# A nanobody against the helical face of a myxococcal HPt protein

The surface this nanobody covered was mostly helical, a mixture of charged, small polar and hydrophobic side chains, with a few loop residues from the target's proline-rich tail. The target was an HPt domain-containing protein from Myxococcia.

Target sequence: MSLDMAKYRSIFLEEATDHLGEISRALFELEKEMANAEAIDTLFRMAHSIKSMAASLGYDAVADLSHRMEDRMEGIRAGGRVRSQDELALLFRALEALEAMVEAVSNEEDPTPADEALLALLGKETAEAAPSETLSDGSVPDAESQPGPSVPIQPDRVGGEPKKVRR

Starting nanobody: EVQLVESGGGVVQPGRSLRLSCAASGFTIMEIYMHWVRQAPGKGLEWIGNIFYRGRTNYNPSLKSLVTISRDDSTNTLYLQMNSLRAEDTAIYYCARSQSPFPVFTYWGKGTLVTVSS

Predicted starting complex, target first:
């Protein structure tokens, strides 16, 4: 069974637009209070959701940037706060790049991959923002950028029958 | 461990309404996409819709006017309200979860049978 890609593109655009708005509001809250736990949680959930749905539809540029945002936000969540104004500015840059990518999809165009310097800065765990010559061109493989092979996958790729269902 | 248990199916007359439930355990349904799908006899799976964080919903456009998905986060329970039932709505109804708004699922319930018959 194949998916109707036009239908799923429409759902993607509606969900991504909503999630970008949530990210924007959360970032403005973090400008006011860098330790706002609810805003941090919202950022993480929205980035995770955008990554997952972009990966499902093959929008690799969106998935890659969202994954790097998620990585950054994991560190922020672990520490309970955005760690500097530079880190906050970095997240705003990422938001603007995501918005441009979603706009490209809405115009039925391929999104341009994010600037590799942006991806590298997002992937670093801490306030040290200097580029590293040992990093790859921002195509860093990440075990979390793809839904891990679900160990108990019953419905696989929508072509499957329902798992062992009693009637 | 993750479990999804549908209930509320049975025989109903055409034109009536029915609400199905899906009790979830092992995870928090608010934190993930929860879906309803159905399989009519001899047919493939049909996605009905989903619900996500803060109650955001998406529906199959062909069913949008006939169904409503909701949930109760305090009981970790997903609901499907179906109105104006027709014989073609006869199917096994499943709840499922996914990391995405699309019908790509890691876990399914056992299903509950709805038979619409005069």
């Amino acid at each position: 069974m194949s998916l109707d890609m036009a239908k799923y593109r429409s759902i993607f655009l509606e969900e991504a637009t909503d999630h970008l708005g949530e990210i924007s509001r959360a970032l403005f809250e973090l400008e006011k209070e860098m330790a706002n736990a609810e805003a941090i949680d919202t950022l993480f959930r929205m980035a995770h959701s955008i990554k997952s749905m972009a990966a499902s539809l093959g929008y690799d540029a969106v998935a890659d940037l969202s994954h790097r945002m998620e990585d950054r936000m994991e560190g922020i969540r672990a520490g309970g706060r955005v760690r500097s104004q530079d880190e906050l500015a970095l997240l705003f840059r990422a938001l603007e790049a995501l918005e441009a990518m979603v706009e490209a999809v809405s115009n039925e165009e391929d999104p341009t991959p994010a600037d590799e310097a942006l991806l590298a800065l997002l992937g670093k765990e801490t306030a040290e923002a200097a580029p590293s010559e040992t990093l790859s061109d921002g195509s860093v493989p990440d075990a979390e950028s793809q839904p891990g092979p679900s160990v108990p996958i019953q419905p696989d790729r929508v072509g499957g029958e329902p798992k062992k269902v009693r009637r | 461990e993750v479990q999804l248990v549908e209930s509320g199916g049975g025989v109903v007359q055409p034109g009536r309404s029915l609400r199905l439930s899906c009790a979830a355990s092992g995870f928090t349904i608010m934190e993930i996409y929860m879906h309803w799908v159905r399989q009519a006899p001899g047919k493939g799976l049909e996605w009905i819709g989903n619900i996500f964080y803060r109650g955001r919903t998406n529906y199959n456009p062909s069913l949008k006017s006939l169904v409503t998905i909701s949930r109760d986060d305090s009981t970790n329970t997903l609901y499907l309200q179906m109105n104006s039932l027709r014989a073609e709505d006869t199917a096994i109804y499943y709840c499922a979860r996914s990391q995405s708004p699309f019908p790509v699922f890691t876990y399914w319930g056992k299903g509950t049978l709805v038979t619409v018959s005069s």

All structures and effects on binding described here came from computational prediction, and none was measured at the bench. Numbering runs sequentially along each chain and follows no antibody scheme. At each step, mutations were made in the best binder so far, called the reference, and judged against it.

## 1. R56F and P101L

Binder Arg56 in CDR2 became phenylalanine, and Pro101 in CDR3 became leucine. Neither had assignable partners, because the starting design could not be placed reliably on the target. Introduced into the reference, the pair produced a predicted loss in binding. The variant's placement was also uncertain, leaving no structural explanation, and both mutations were dropped.

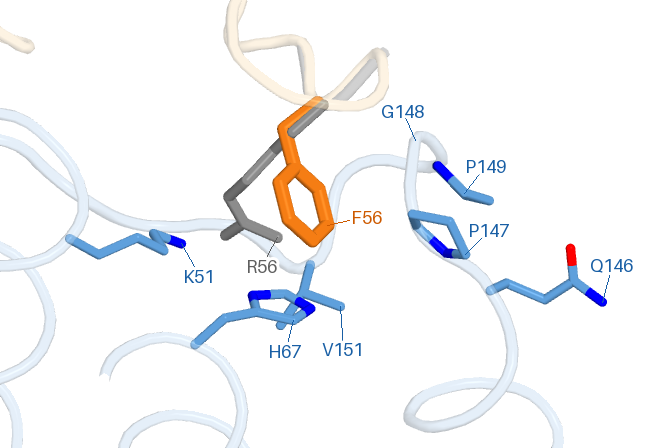
R56F near target Lys51, His67 and Pro149, with the old binder laid onto the new pose, the old side chain gray, the new one orange and target residues blue. Dashes in these pictures mark polar contacts in a single prediction; some don't hold up in repeat predictions, and the text doesn't count them.

## 2. Y53W and R54A

In the binder's CDR2, Tyr53 was enlarged to tryptophan and Arg54 trimmed to alanine, their original contacts being unknown. In sum, this was a predicted setback. No dependable pose emerged, so the extra bulk could not be separated from the lost charge, and the start remained the reference.

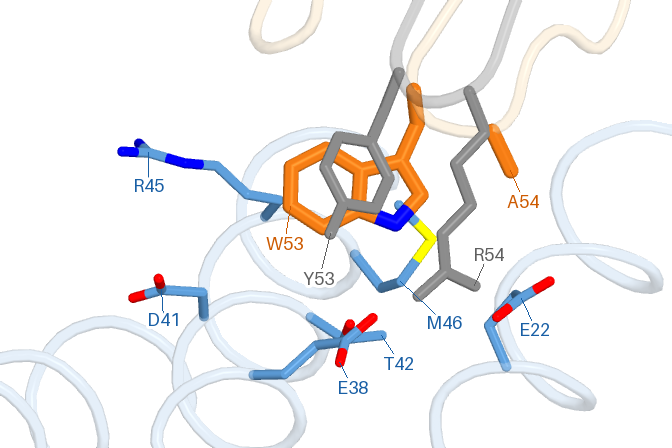
Y53W and R54A with target Glu22, Glu38, Asp41, Thr42, Arg45 and Met46.

## 3. R54Y and R56H

Binder Arg54 and Arg56, still without defined partners, gave way to tyrosine and histidine. Swapped into the reference, they impaired modelled binding and were discarded. Removing positive charge may have been costly against an acidic target, but the complex was too uncertain to show it.

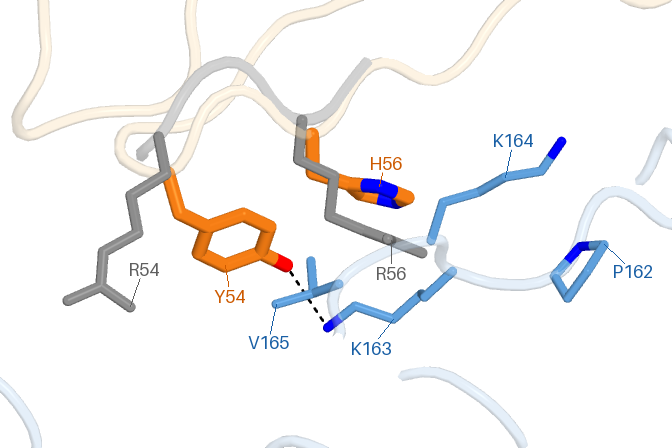
R54Y and R56H near target Pro162 through Val165, with the old binder laid onto the new pose.

## 4. R56F and T106D

R56F was now paired with an aspartate in place of binder Thr106 in CDR3, another residue whose contacts could not be read. Predicted binding strength seemed lower than for the reference. The nanobody again found no convincing position, so the cause stayed unclear, and the pair was set aside.

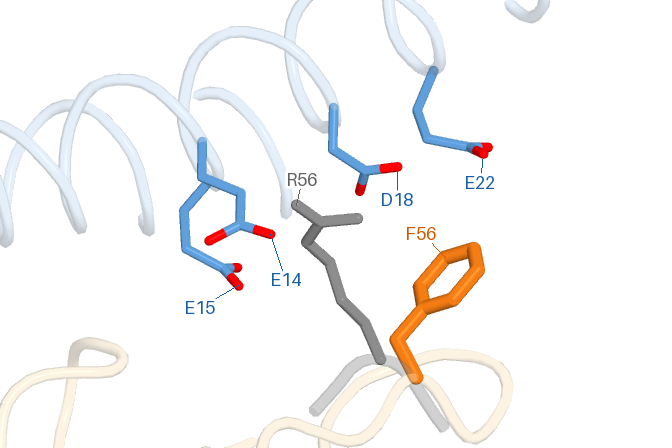
R56F with target Glu14, Glu15, Asp18 and Glu22.

## 5. E31F and P103R

Binder Glu31 in CDR1 became phenylalanine and Pro103 in CDR3 became arginine, with no trustworthy contacts for either beforehand. Owing to these mutations, the modelled complex weakened. They made the binder more positive and may have loosened CDR3, but no reliable geometry tied either effect to the loss. Neither was kept.

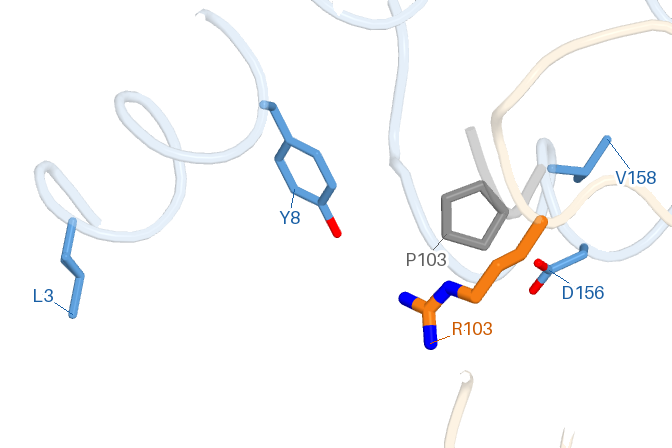
P103R with target Leu3, Tyr8, Asp156 and Val158.

## 6. Q99E

Binder Gln99 in CDR3, likewise without established partners, became glutamate, keeping nearly the same shape while adding a negative charge. With this mutation, binding was expected to increase relative to the reference.

The nanobody now took a definable position, with its Glu99 just brushing target His48, Ser49 and Ser52. A carboxylate can accept hydrogen bonds from histidine and serine, so it plausibly suited this polar patch, although such light contact hardly explained the whole gain. Q99E was carried forward.

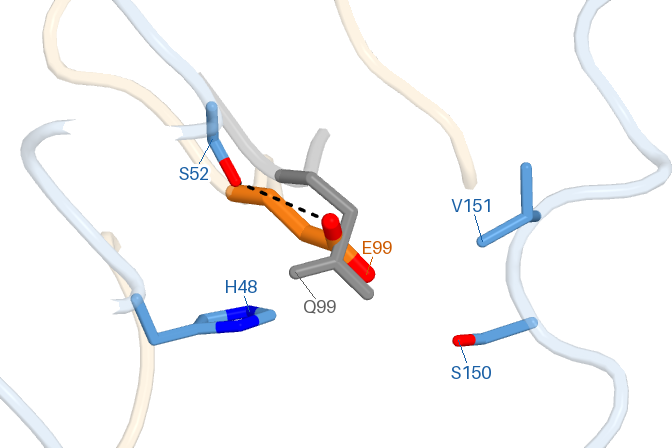
Q99E with target His48, Ser52, Ser150 and Val151.

## 7. T106D

Binder Thr106, which made no persistent target contact in the new reference, was changed to aspartate alone. The mutation produced a gain in predicted binding and joined Q99E in the reference.

Asp106 had no lasting partner either, but the nanobody moved, and its Tyr33 came to rest against target Glu15. The benefit was probably indirect, perhaps through CDR3 conformation or overall charge. The same mutation had been part of the losing pair in step 4, where R56F or the absence of Glu99 could have masked its value.

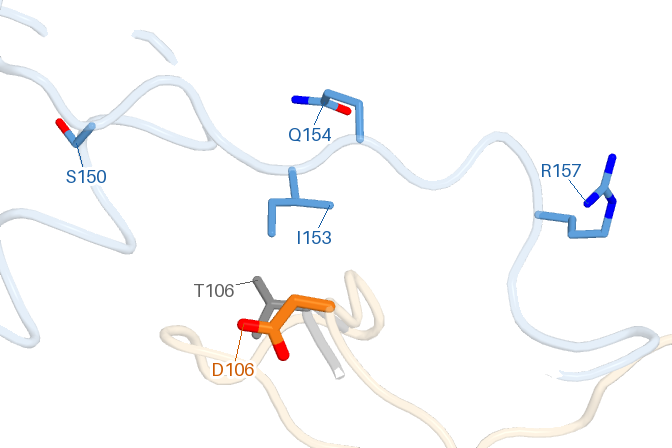
T106D with target Ser150, Ile153, Gln154 and Arg157.

## 8. E31D and I32Y

In CDR1, binder Glu31 was shortened to aspartate and Ile32 became tyrosine. Glu31 had lain against target Arg45 and formed a salt bridge with it, while Ile32 had no regular partner. The computed result was a setback, and the reference stood.

Asp31 kept the salt bridge but lost the packing, and Tyr32 found no stable contact. The pose also changed, and binder Glu99 lost a hydrogen bond it had been making to target His48. A shorter acid may have reached the arginine only at a cost elsewhere, though its effect was not isolated.

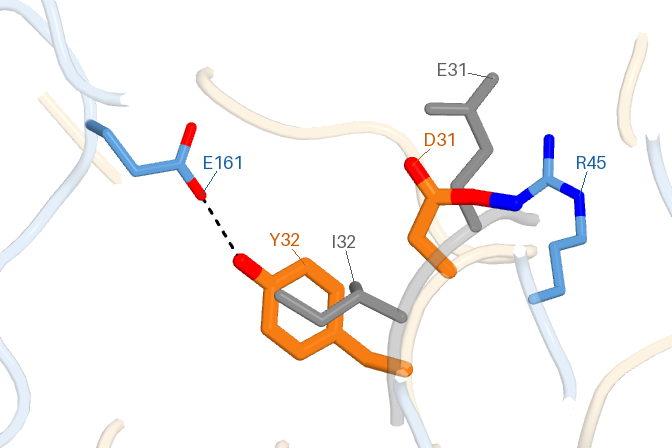
E31D and I32Y with target Arg45 and Glu161.

## 9. I32Y and S100T

I32Y came next with threonine replacing binder Ser100 in CDR3. The serine had rested on target Met53, whereas Ile32 had not consistently touched the target. Together the mutations greatly boosted predicted binding, and both entered the reference.

In an adjusted pose, binder Thr100 packed against target Ser52 as well as Met53, and Tyr32 still had no settled partner. Threonine keeps the hydroxyl while adding a methyl group that could fill space against the helix and restrict the loop. That made it the more obvious explanation, but an indirect contribution from Tyr32 could not be excluded.

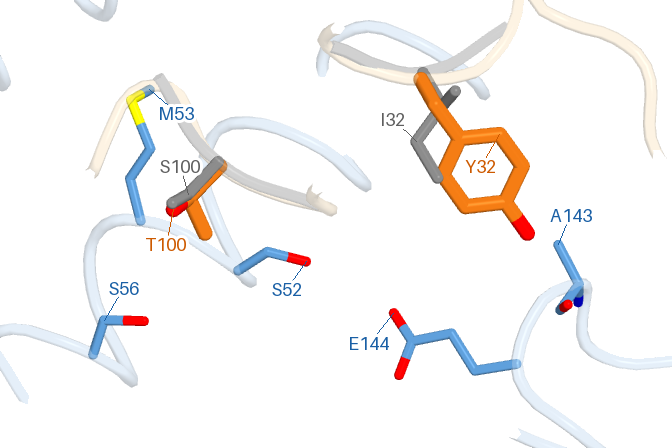
S100T and I32Y with target Ser52, Met53, Ser56, Ala143 and Glu144, the old binder laid onto the new pose.

## 10. Y107M

Binder Tyr107, at the end of CDR3 and without sustained target contact, became methionine. Predicted binding strength seemed about level with the reference, which was retained. Despite some movement of the nanobody, Met107 also stayed unengaged, suggesting that the interface had little need of a ring here.

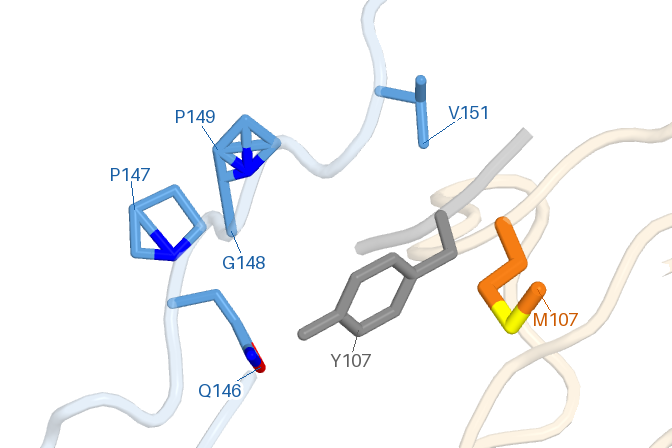
Y107M with target Gln146 through Pro149 and Val151.

## 11. Y33G and Y107F

Binder Tyr33 in CDR1 was reduced to glycine, and the unengaged Tyr107 became phenylalanine. Tyr33 had packed against target Glu15 and hydrogen-bonded to Glu15 and His19. With these mutations the modelled complex weakened sharply, and the variant was dropped.

Neither new residue held a target contact. As the pose rearranged, binder Phe52 left target His19, Met46 and Ser49 for Glu15, while binder Tyr53 and Arg56 picked up target His19 and Glu14, respectively. Since position 107 had tolerated methionine, losing the ring and hydroxyl of Tyr33 was the likelier cause, though it was never tested alone.

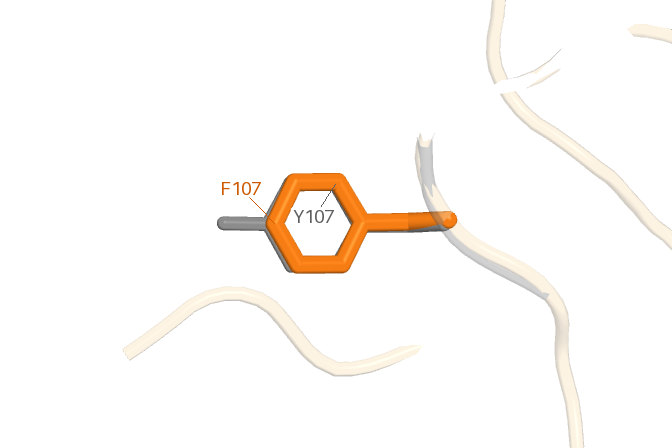
Y107F, with the old binder laid onto the new pose and no target residue close enough to draw.

## 12. P103D

Binder Pro103, which leaned on target Tyr8, became aspartate. Binding was expected to stay roughly level with the reference. In a shifted pose, Asp103 formed a salt bridge with target Lys7 and a hydrogen bond to Tyr8. These polar interactions may only have repaid the lost packing and the cost of desolvating a carboxylate. Proline stayed.

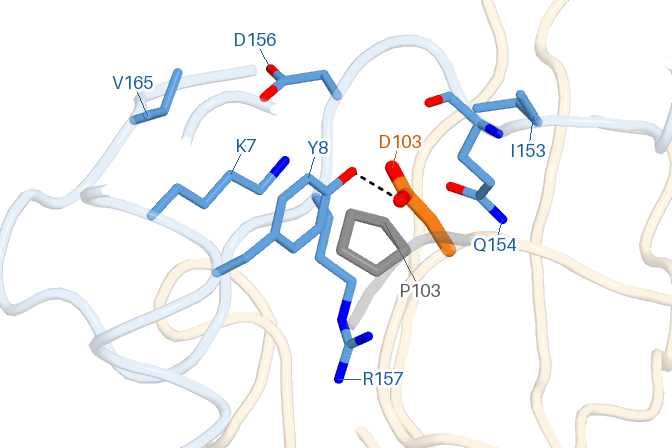
P103D with target Lys7, Tyr8 and tail residues including Asp156 and Arg157.

## 13. F102R and P103G

Binder Phe102 became arginine and Pro103 became glycine. The phenyl ring had nestled among target Tyr8, Ile11, Met53, Ser56 and Leu57, with the proline also against Tyr8. The pair produced a large loss in predicted binding and was rejected.

The nanobody could no longer be placed with confidence. A charged group would fit poorly in that largely hydrophobic pocket, and glycine would make the loop more flexible, so either mutation could have contributed.

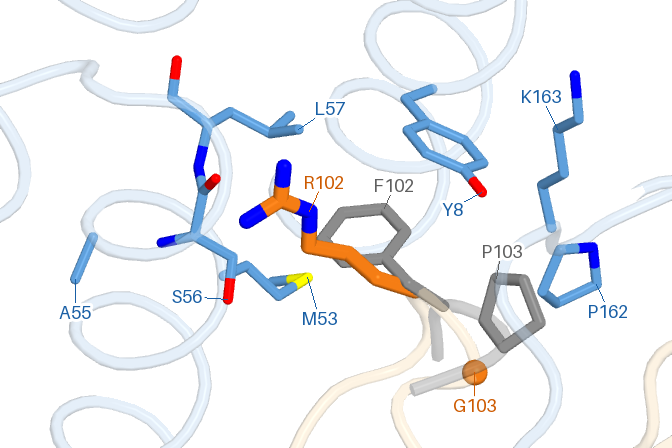
F102R and P103G near target Tyr8, Met53, Ser56 and Leu57, with the variant laid onto the earlier design's pose.

## 14. Y59F

Binder Tyr59 in CDR2, which had no consistent target partner, lost its hydroxyl to become phenylalanine. The prediction amounted to a neutral change, and the reference was kept. The pose moved without bringing Phe59 into lasting contact, so the hydroxyl appeared to matter little.

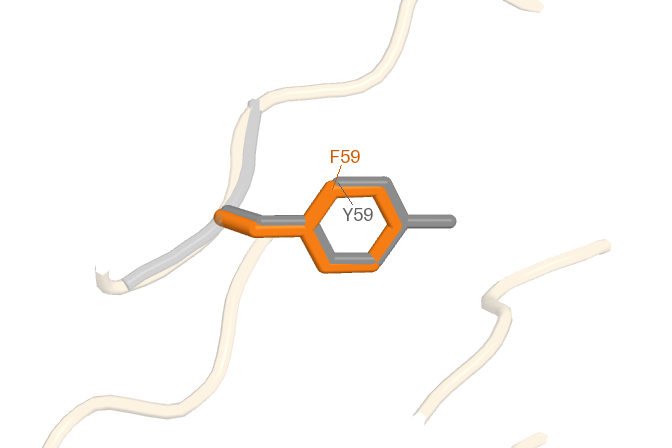
Y59F, with the old binder laid onto the new pose and no target residue near enough to show.

## 15. Y53Q

Binder Tyr53 became glutamine. The tyrosine had packed against target Thr42, Arg45 and Met46 and hydrogen-bonded to Asp41 and Thr42. Swapped into the reference, Y53Q severely impaired modelled binding and was not retained.

Gln53 only grazed target Arg45 and Met46. The nanobody shifted, and its Arg54 exchanged a salt bridge with target Glu38 and a hydrogen bond to Thr42 for a salt bridge with Asp18 and packing against Glu22. Glutamine can form hydrogen bonds, but it presumably lacked the reach and broad, flat face this site favored.

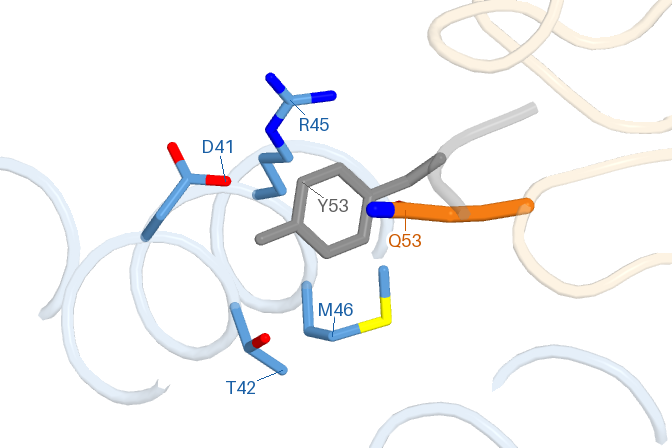
Y53Q with target Asp41, Thr42, Arg45 and Met46.

## The best design and what the target favored

The best design was the reference from step 9, carrying I32Y, Q99E, S100T and T106D. It ranked far above the start in predicted binding, and its interface was modelled with confidence.

Final sequence: EVQLVESGGGVVQPGRSLRLSCAASGFTIMEYYMHWVRQAPGKGLEWIGNIFYRGRTNYNPSLKSLVTISRDDSTNTLYLQMNSLRAEDTAIYYCARSETPFPVFDYWGKGTLVTVSS

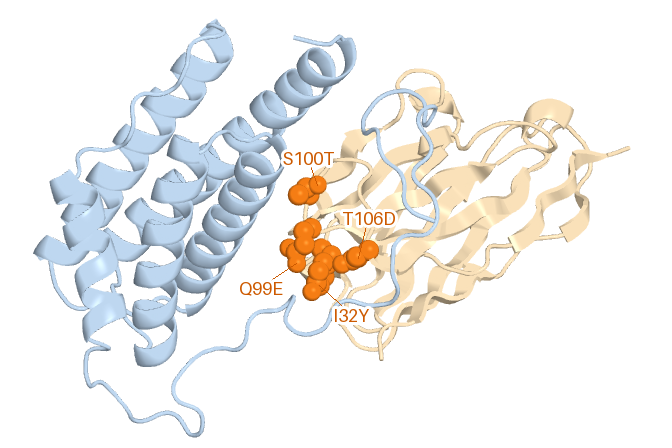
The whole final complex, with the target pale blue, the binder pale orange and side chains that differ from the start as orange spheres.

The predictions favored a binder built around aromatic side chains. Tyr53 lay on the target helix from Asp41 to Met46, Tyr33 bridged target Glu15 and His19, and Phe102 occupied the hydrophobic pocket around target Ile11, Met53 and Leu57. Every variant removing one of these from the settled interface fared far worse, though only Tyr53 was replaced alone. Binder Phe52, never mutated, covered target His19, Met46 and Ser49.

Around that core, the models favored complementary polar groups. Binder Glu31 paired with target Arg45, and binder Glu99 hydrogen-bonded to target His48. The binder's Arg54 met target Glu22 and Glu38, its Arg56 met Glu15 and Asp18, and its Asn58 hydrogen-bonded to Glu15. Compact binder residues, Thr100 and Pro101, fitted against target Met53, while framework Leu45 and Pro61 touched the target's tail. Aspartate was preferred to threonine at binder position 106 despite having no steady partner.

Binder positions 59, 103 and 107 tolerated the single substitutions tried, without gain. The predictions argued against shrinking the interface aromatics and, less directly because the mutations came in pairs, against shortening Glu31, removing the CDR2 arginines, or bringing positive charge and flexibility to the tip of CDR3.